Student: What surface does this nanobody cover on its target, a DinB family protein from an Actinomycetes bacterium?
Target: MRCTRAATTSSTSAASCDRCAASEPAVSGYVCPECGLDYDTISPSDAVAAVRSFPRRYREKLLGFTDDTADDLDAVVRRRPEPSVWSALEYTAHVRDMLEWMADAIRRMNHEREPTVDWFDPDKRALADRYNDQDPVRVLDGLTAAADRLAVVLRDVDAGDWGRLGDFPWGSRDMLTMARNAVHEGAHHLRDVDRVLRAVVGHPPPPA
Starting nanobody: EVQLVESGGGLVQAGGSLRLSCVASGIKIEDSDMAWYRQPPGNERDWVATIWGVLTLYADSVKGRFTVSRDNAKNTLYLQMNSLEPEDTATYYCWDEIYDIWGQGTLVTVSS

Computed backbone of the complex, before any changes:
């Protein structure tokens, strides 16, 4: 099942767009039409810096988003704005699992010759692991661990090896594309987290 | 006290360029996540561009024409706007995501 791309005239599709990031073609010049990320602007060192920044950014969104009508932040981060749209906690748990998966995939691509890399369905994983029932602090700790591991894995790649391939269900991808996919997952869904939190608390921009 | 002050708006012909500035006080912008928004006359505030450390993100409508940047020594966020179109007419606001603080806005008018 593919993510809905720019064919929808309204907001982001109900399904997670992680497949868009993880399954994007290995084509230079890709720019995500939804979040605005341009893959060509991301060097390997940029990817490390971006990945290391996500734990702080997600923690600030999940634990620091407050208004004067929301006494229970735990309940706010679990609230879906609509039944078919993930909560902030669900998006965060998804990013945790995607970064962990990408860290393992890139590590294998760096040490094995063209490994076959398995995929998981994000919607099925979110239900099976009951993302929305998880403890937000533990989810954020897991995201931190996944981001730190991925950053180490990325830094271990020698400059000449970024073209090494993995065999994915959607075709071959190199390590540089996978690093850019990881940055895309973190950046894209950080915007999703912000959007859904604003929707559930009804927090308009300050007056001009 | 944290304060953001935009400047650099004005009247410009279509096809022209402007650079907006947002001077911050009370924070160091190098440690912050910031964005530009715009509010066209009679419309809601729209996202324009974001800067998160090494990452810059752009709305599809401004991609390739606008560039967000910052000068940490001057504690200033910039928006370079090129190839301006009448549809870019709006009040432009800078926003600090960490402190959830907006500037007062600066008006950009692009005439035909």
């Amino acid at each position: 099942m593919r993510c809905t791309r720019a064919a929808t005239t309204s907001s982001t599709s109900a399904a997670s767009c992680d497949r868009c990031a993880a399954s994007e073609p290995a084509v230079s010049g890709y720019v995500c039409p939804e979040c605005g990320l341009d893959y060509d602007t991301i060097s390997p060192s940029d990817a490390v810096a971006a990945v290391r920044s996500f734990p702080r950014r997600y923690r600030e969104k999940l634990l620091g988003f407050t208004d004067d009508t929301a006494d229970d932040l735990d309940a706010v981060v679990r609230r879906r704005p609509e039944p078919s749209v993930w909560s902030a906690l669900e998006y965060t748990a998804h990013v945790r699992d995607m970064l962990e998966w990408m860290a393992d995939a890139i590590r294998r691509m760096n040490h094995e010759r063209e490994p076959t890399v398995d995929w998981f369905d994000p919607d099925k994983r979110a239900l099976a692991d009951r993302y929305n029932d998880q403890d937000p602090v533990r989810v954020l700790d897991g995201l931190t661990a996944a981001a730190d591991r991925l950053a180490v894995v990325l830094r271990d790649v020698d400059a000449g090896d970024w073209g090494r391939l993995g065999d994915f269900p959607w075709g071959s991808r190199d390590m540089l594309t996978m690093a850019r996919n990881a940055v895309h997952e973190g950046a894209h869904h950080l915007r999703d987290v912000d959007r859904v939190l604003r929707a559930v608390v009804g927090h308009p921009p300050p007056p001009a | 006290e944290v304060q953001l002050v935009e400047s650099g708006g004005g009247l410009v012909q279509a096809g022209g360029s402007l650079r907006l500035s947002c001077v911050a006080s009370g924070i160091k912008i190098e440690d912050s996540d910031m964005a530009w928004y715009r509010q066209p006359p009679g419309n809601e505030r729209d996202w324009v561009a974001t800067i998160w450390g090494v990452l810059t993100l752009y709305a599809d409508s401004v991609k390739g024409r606008f560039t967000v940047s910052r000068d940490n020594a001057k504690n200033t966020l910039y928006l370079q706007m090129n190839s301006l179109e009448p549809e870019d007419t709006a009040t432009y606001y800078c926003w600090d995501e960490i402190y959830d603080i907006w500037g007062q806005g600066t008006l950009v008018t692009v005439s035909s």

Tutor: It covers several helical stretches and a neighbouring loop, a mix of hydrophobic and charged side chains. Numbering runs sequentially along each chain, with no antibody scheme. All structures here are modelled, so every effect on binding is a prediction.

Student: In the first round, is G53S in CDR2 deleterious to binding?

Tutor: Yes, it is predicted to be deleterious. The binder's Gly53 only grazes target Arg57, and serine does the same. Framework Arg45 and Trp47 gain contacts with target Pro207 and Cys35, so the contacts don't explain the decline. The starting sequence remains the working design.

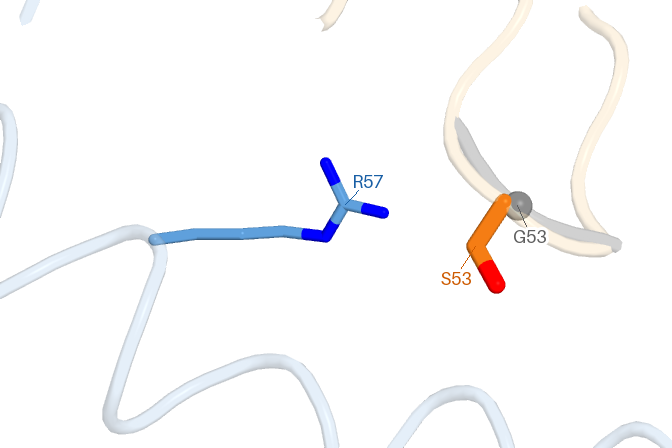
G53S beside target Arg57, with the old side chain gray, the new one orange and target residues blue. The close-ups each come from a single predicted structure, whose polar contacts are dashed; the text goes by what most predictions agree on, which may be fewer bonds.

Student: Does G53F favour or disfavour binding?

Tutor: It strongly disfavours predicted binding. With a bulky ring replacing the glycine near target Arg57, the nanobody has no reliable placement. There may be too little room here.

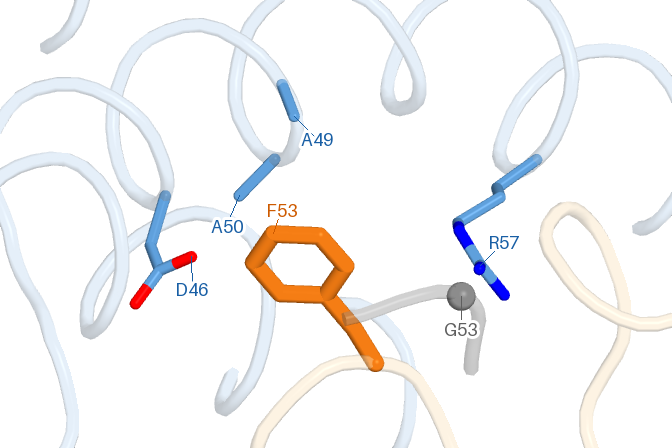
G53F with target Asp46, Ala49, Ala50 and Arg57.

Student: Should W52M be avoided?

Tutor: No, it boosts predicted binding and enters the working design. Trp52 in CDR2 lies against target Arg57, Ala187, Leu190 and Arg191, whereas methionine keeps just Arg57 and Ala187. Elsewhere, binder Asp100 gains a salt bridge with target Arg198, binder Arg45 meets target Pro207, and binder Asp33 is no longer close to the like charge of target Glu60. A slimmer, flexible side chain may let the whole interface settle better.

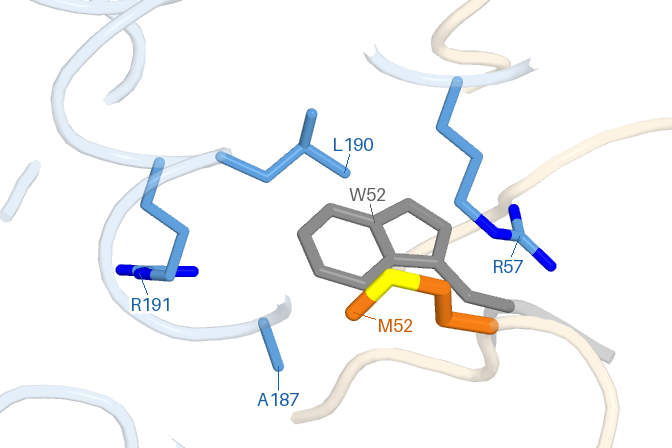
W52M with target Arg57, Ala187, Leu190 and Arg191.

Student: Does the T56Y variant gain or lose affinity?

Tutor: It gains predicted affinity, so Tyr56 is carried forward with Met52. Thr56 in CDR2 has no lasting contact with the target, and tyrosine only brushes Gly36 in the target's loop. So faint a contact doesn't explain the gain.

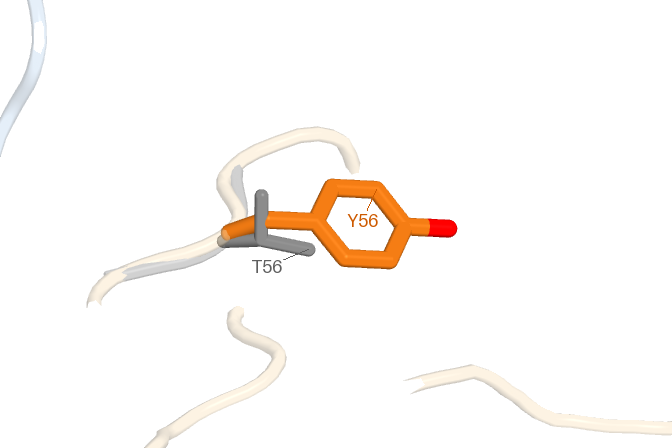
T56Y, with no target residue near enough to be drawn.

Student: Relative to the working design, is G53I a tighter or looser binder?

Tutor: Much looser, by prediction. Where glycine hardly reaches target Arg57, isoleucine presses against both it and the target's Ser53, while binder Met52 loses its contact with Arg57. The branched side chain seems to make its contacts at its neighbour's expense.

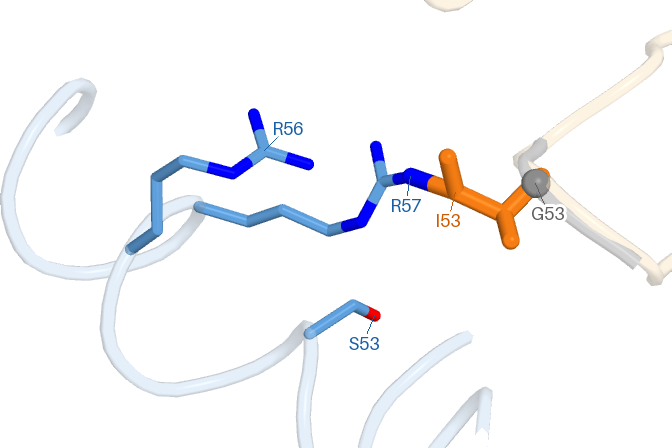
G53I with target Ser53, Arg56 and Arg57.

Student: True or false: the variant with L55R and L57P binds less tightly than the working design.

Tutor: True, it is expected to bind far less tightly. In the working design, these CDR2 leucines cover hydrophobic surface: Leu55 on target Ala50 and Val183, Leu57 on target Gly36 and Leu37. The variant finds no dependable pose. Arginine brings charge to a nonpolar patch and proline restricts the backbone, but this round cannot divide the blame.

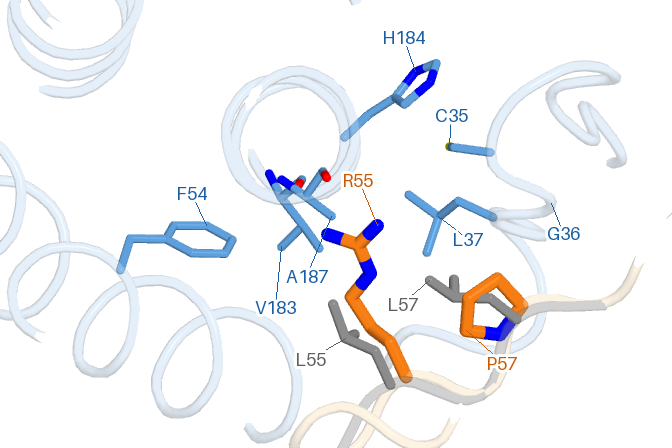
L55R and L57P, overlaid on the earlier design's pose, with target Cys35, Gly36, Leu37, Phe54, Val183, His184 and Ala187.

Student: Is L55G deleterious to binding?

Tutor: Yes, severely so in the prediction. Glycine removes the side chain that rests on target Ala50 and Val183, and no convincing complex emerges. This suggests Leu55 is a hydrophobic anchor, though glycine may also loosen the loop.

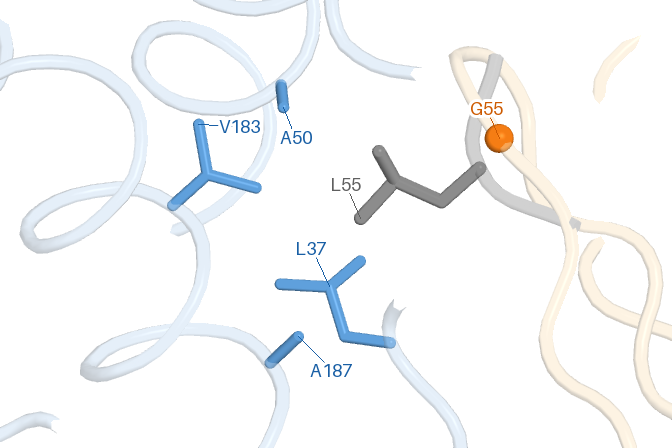
L55G, overlaid on the earlier design's pose, with target Leu37, Ala50, Val183 and Ala187.

Student: Do M52D and Y58Q together favour or disfavour binding?

Tutor: They heavily disfavour computed binding. In the current model, binder Met52 lies against target Arg57 and Leu190, and Tyr58 in CDR2 skims target Gly36. With both replaced, the pose is uncertain. Aspartate might seem a partner for the arginine, but it would put a charge beside the leucine. That is a plausible cost, although neither substitution is tested alone.

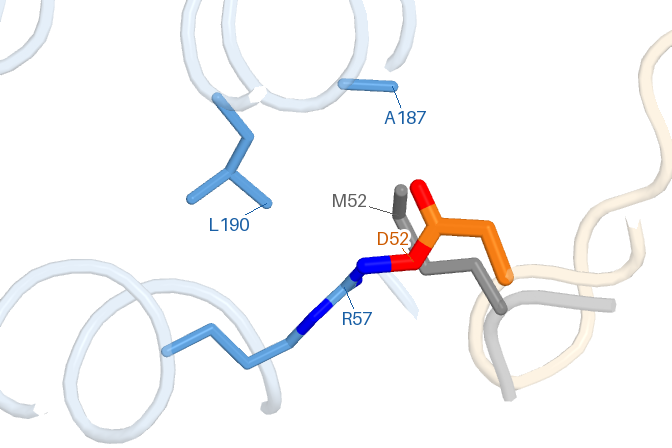
M52D with target Arg57, Ala187 and Leu190.

Student: Should V54A be avoided?

Tutor: Yes, predicted binding drops sharply. Val54 in CDR2 sits against Asp46 and Ala49 on a target helix, while alanine scarcely reaches Asp46. Binder Leu57 also trades target Gly36 for Cys35. Valine's extra methyl groups probably fill space that alanine leaves empty.

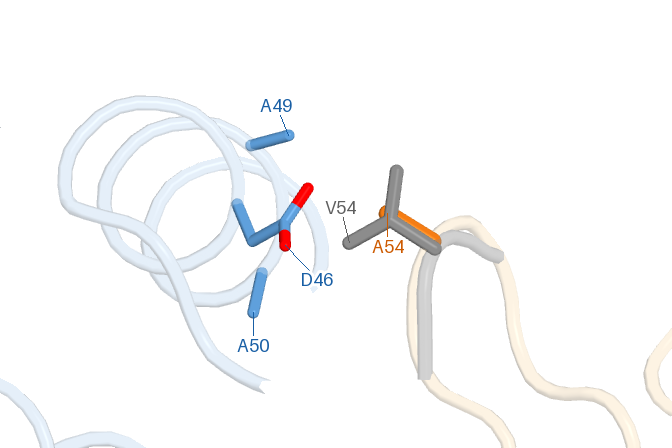
V54A with target Asp46, Ala49 and Ala50.

Student: Does the D33Y variant gain or lose affinity?

Tutor: It loses a great deal of predicted affinity. Asp33 in CDR1 forms a salt bridge with target Arg57, and with tyrosine the nanobody cannot be placed reliably. The substitution removes the charge and adds bulk, and either could matter.

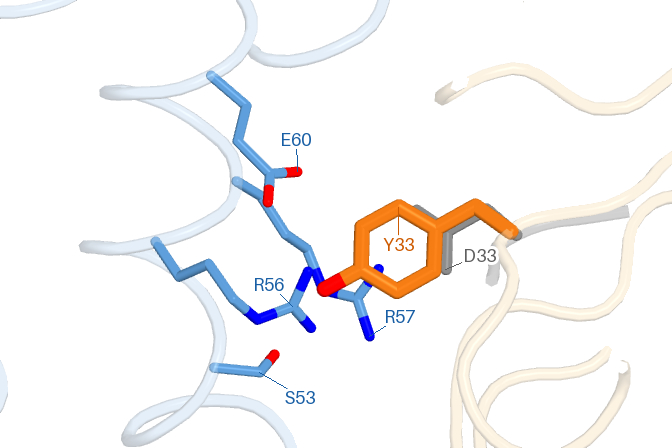
D33Y, overlaid on the earlier design's pose, with target Ser53, Arg56, Arg57 and Glu60.

Student: Against the working design, is L57S tighter or looser?

Tutor: Far looser, as modelled. Binder Leu57 rests on Gly36 and Leu37 of the target's loop, and the serine variant has no trustworthy pose. A small polar group is probably a poor cover for that hydrophobic spot.

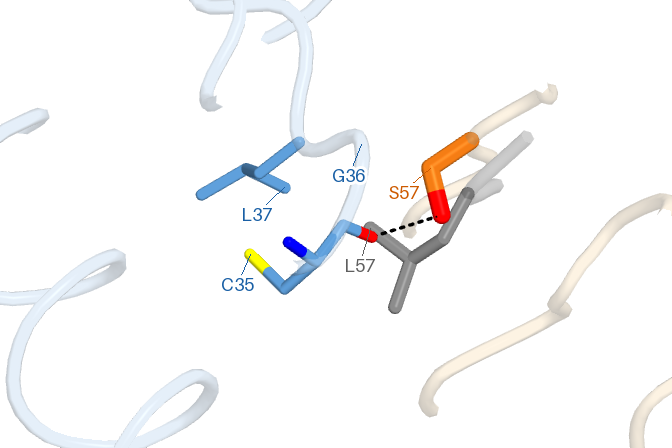
L57S with target Cys35, Gly36 and Leu37.

Student: True or false: combining G53M and I98L gives weaker binding than the working design.

Tutor: True, predicted binding is much weaker. Methionine exchanges glycine's faint touch on target Arg57 for contact with target Ala49. In CDR3, residue 98 just brushes target Glu60 as either isoleucine or leucine, and binder Arg45 loses target Pro207. The result fits the other substitutions at Gly53, but I98L could contribute.

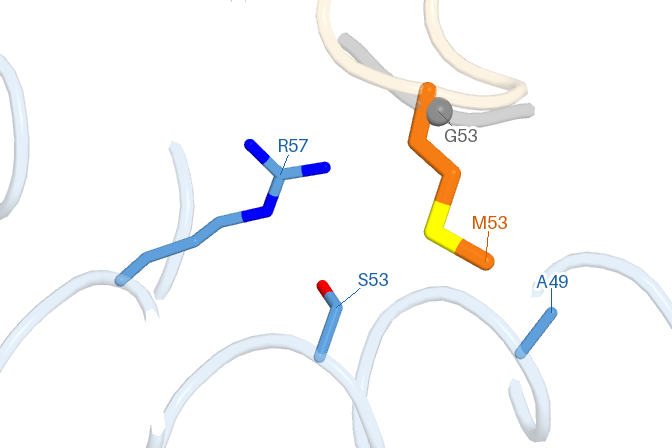
G53M with target Ala49, Ser53 and Arg57.

Student: Is D33G deleterious to binding?

Tutor: Yes, it is computed to be deleterious, though less so than D33Y. The salt bridge to target Arg57 dwindles to a glancing contact. Binder Asp31 gains a hydrogen bond involving backbone with target Arg56, and binder Glu97 escapes the like charge of target Asp194, but these apparently don't compensate. Both replacements of Asp33 fare worse, which points to the value of its charge.

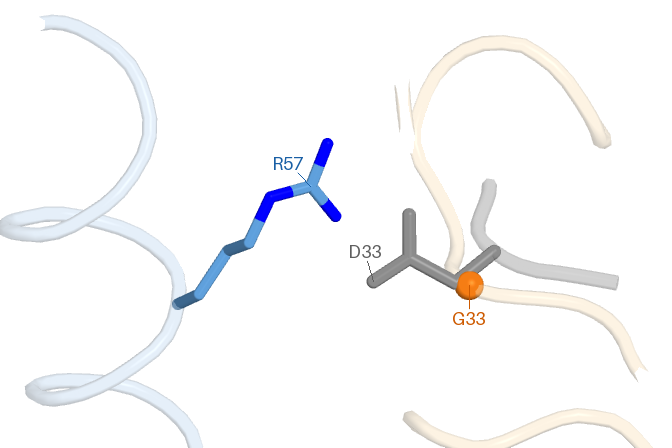
D33G with target Arg57.

Student: Does L55E favour or disfavour binding?

Tutor: It greatly disfavours predicted binding. Leucine's contacts with target Ala50 and Val183 disappear, and the nanobody adopts a different pose, with Glu55 forming a salt bridge to target Arg198. The new charge pair seems a poor exchange for the hydrophobic anchor.

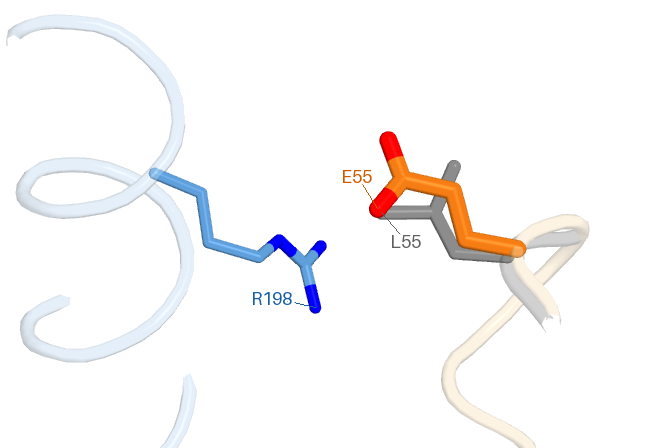
L55E with target Arg198, the old binder overlaid on the new pose.

Student: Should the pair L57F and Y58I be avoided?

Tutor: No, it boosts predicted binding, and both join the working design. Phe57 keeps leucine's contacts with target Gly36 and Leu37 and adds Cys35 and Ala187. Where Tyr58 only skims target Gly36, Ile58 makes a backbone-to-backbone hydrogen bond with it and rests on target Val31.

The pose shifts too. Binder Tyr56 now makes a backbone-to-backbone hydrogen bond with target Asp38 and lies against Thr41, while binder Leu55 reaches target Ile42. Binder Arg45 leaves target Pro207, binder Lys63 loses a salt bridge to target Asp38, and binder Glu97 no longer nestles against target Lys61, though their salt bridge persists. CDR2 appears to fit more closely along the target's loop, but neither substitution can take the credit alone.

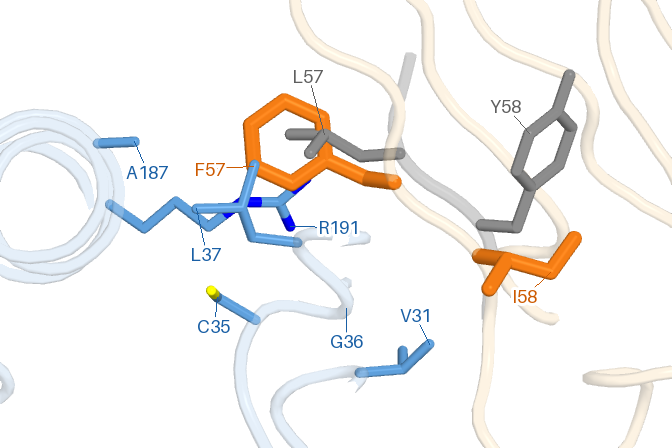
L57F and Y58I with target Val31, Cys35, Gly36, Leu37, Ala187 and Arg191.

Student: Which design is best overall?

Tutor: The one carrying W52M, T56Y, L57F and Y58I, all in CDR2. It is predicted to bind far better than the start, and its interface is modelled with confidence.
Final nanobody: EVQLVESGGGLVQAGGSLRLSCVASGIKIEDSDMAWYRQPPGNERDWVATIMGVLYFIADSVKGRFTVSRDNAKNTLYLQMNSLEPEDTATYYCWDEIYDIWGQGTLVTVSS

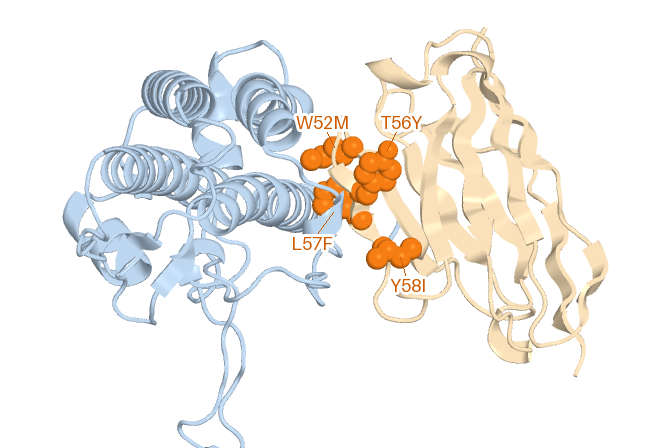
The whole final complex, with the target pale blue, the binder pale orange and side chains that differ from the start as orange spheres.

Student: So what does this target want from a binder?

Tutor: The predictions favour a largely hydrophobic CDR2. That means flexible Met52 against target Arg57 and Leu190, Val54 against Asp46 and Ala49, Leu55 among Leu37, Ile42, Ala50 and Val183, and a large nonpolar residue such as Phe57 spanning the loop and Ala187. Binder Tyr56 and Ile58 add backbone hydrogen bonds to target Asp38 and Gly36.

They also favour an acidic residue at binder position 33, facing target Arg57. Binder Glu97 pairs with target Lys61 and binder Lys63 rests on target Val31, though neither is varied here. Binder position 53 does best as glycine, perhaps for lack of room or because the backbone needs its freedom.

On the binder, the predictions argue against adding a side chain at 53, removing the charge at 33, shrinking 54 or 55, and putting an acid at 55 or a small polar residue at 57.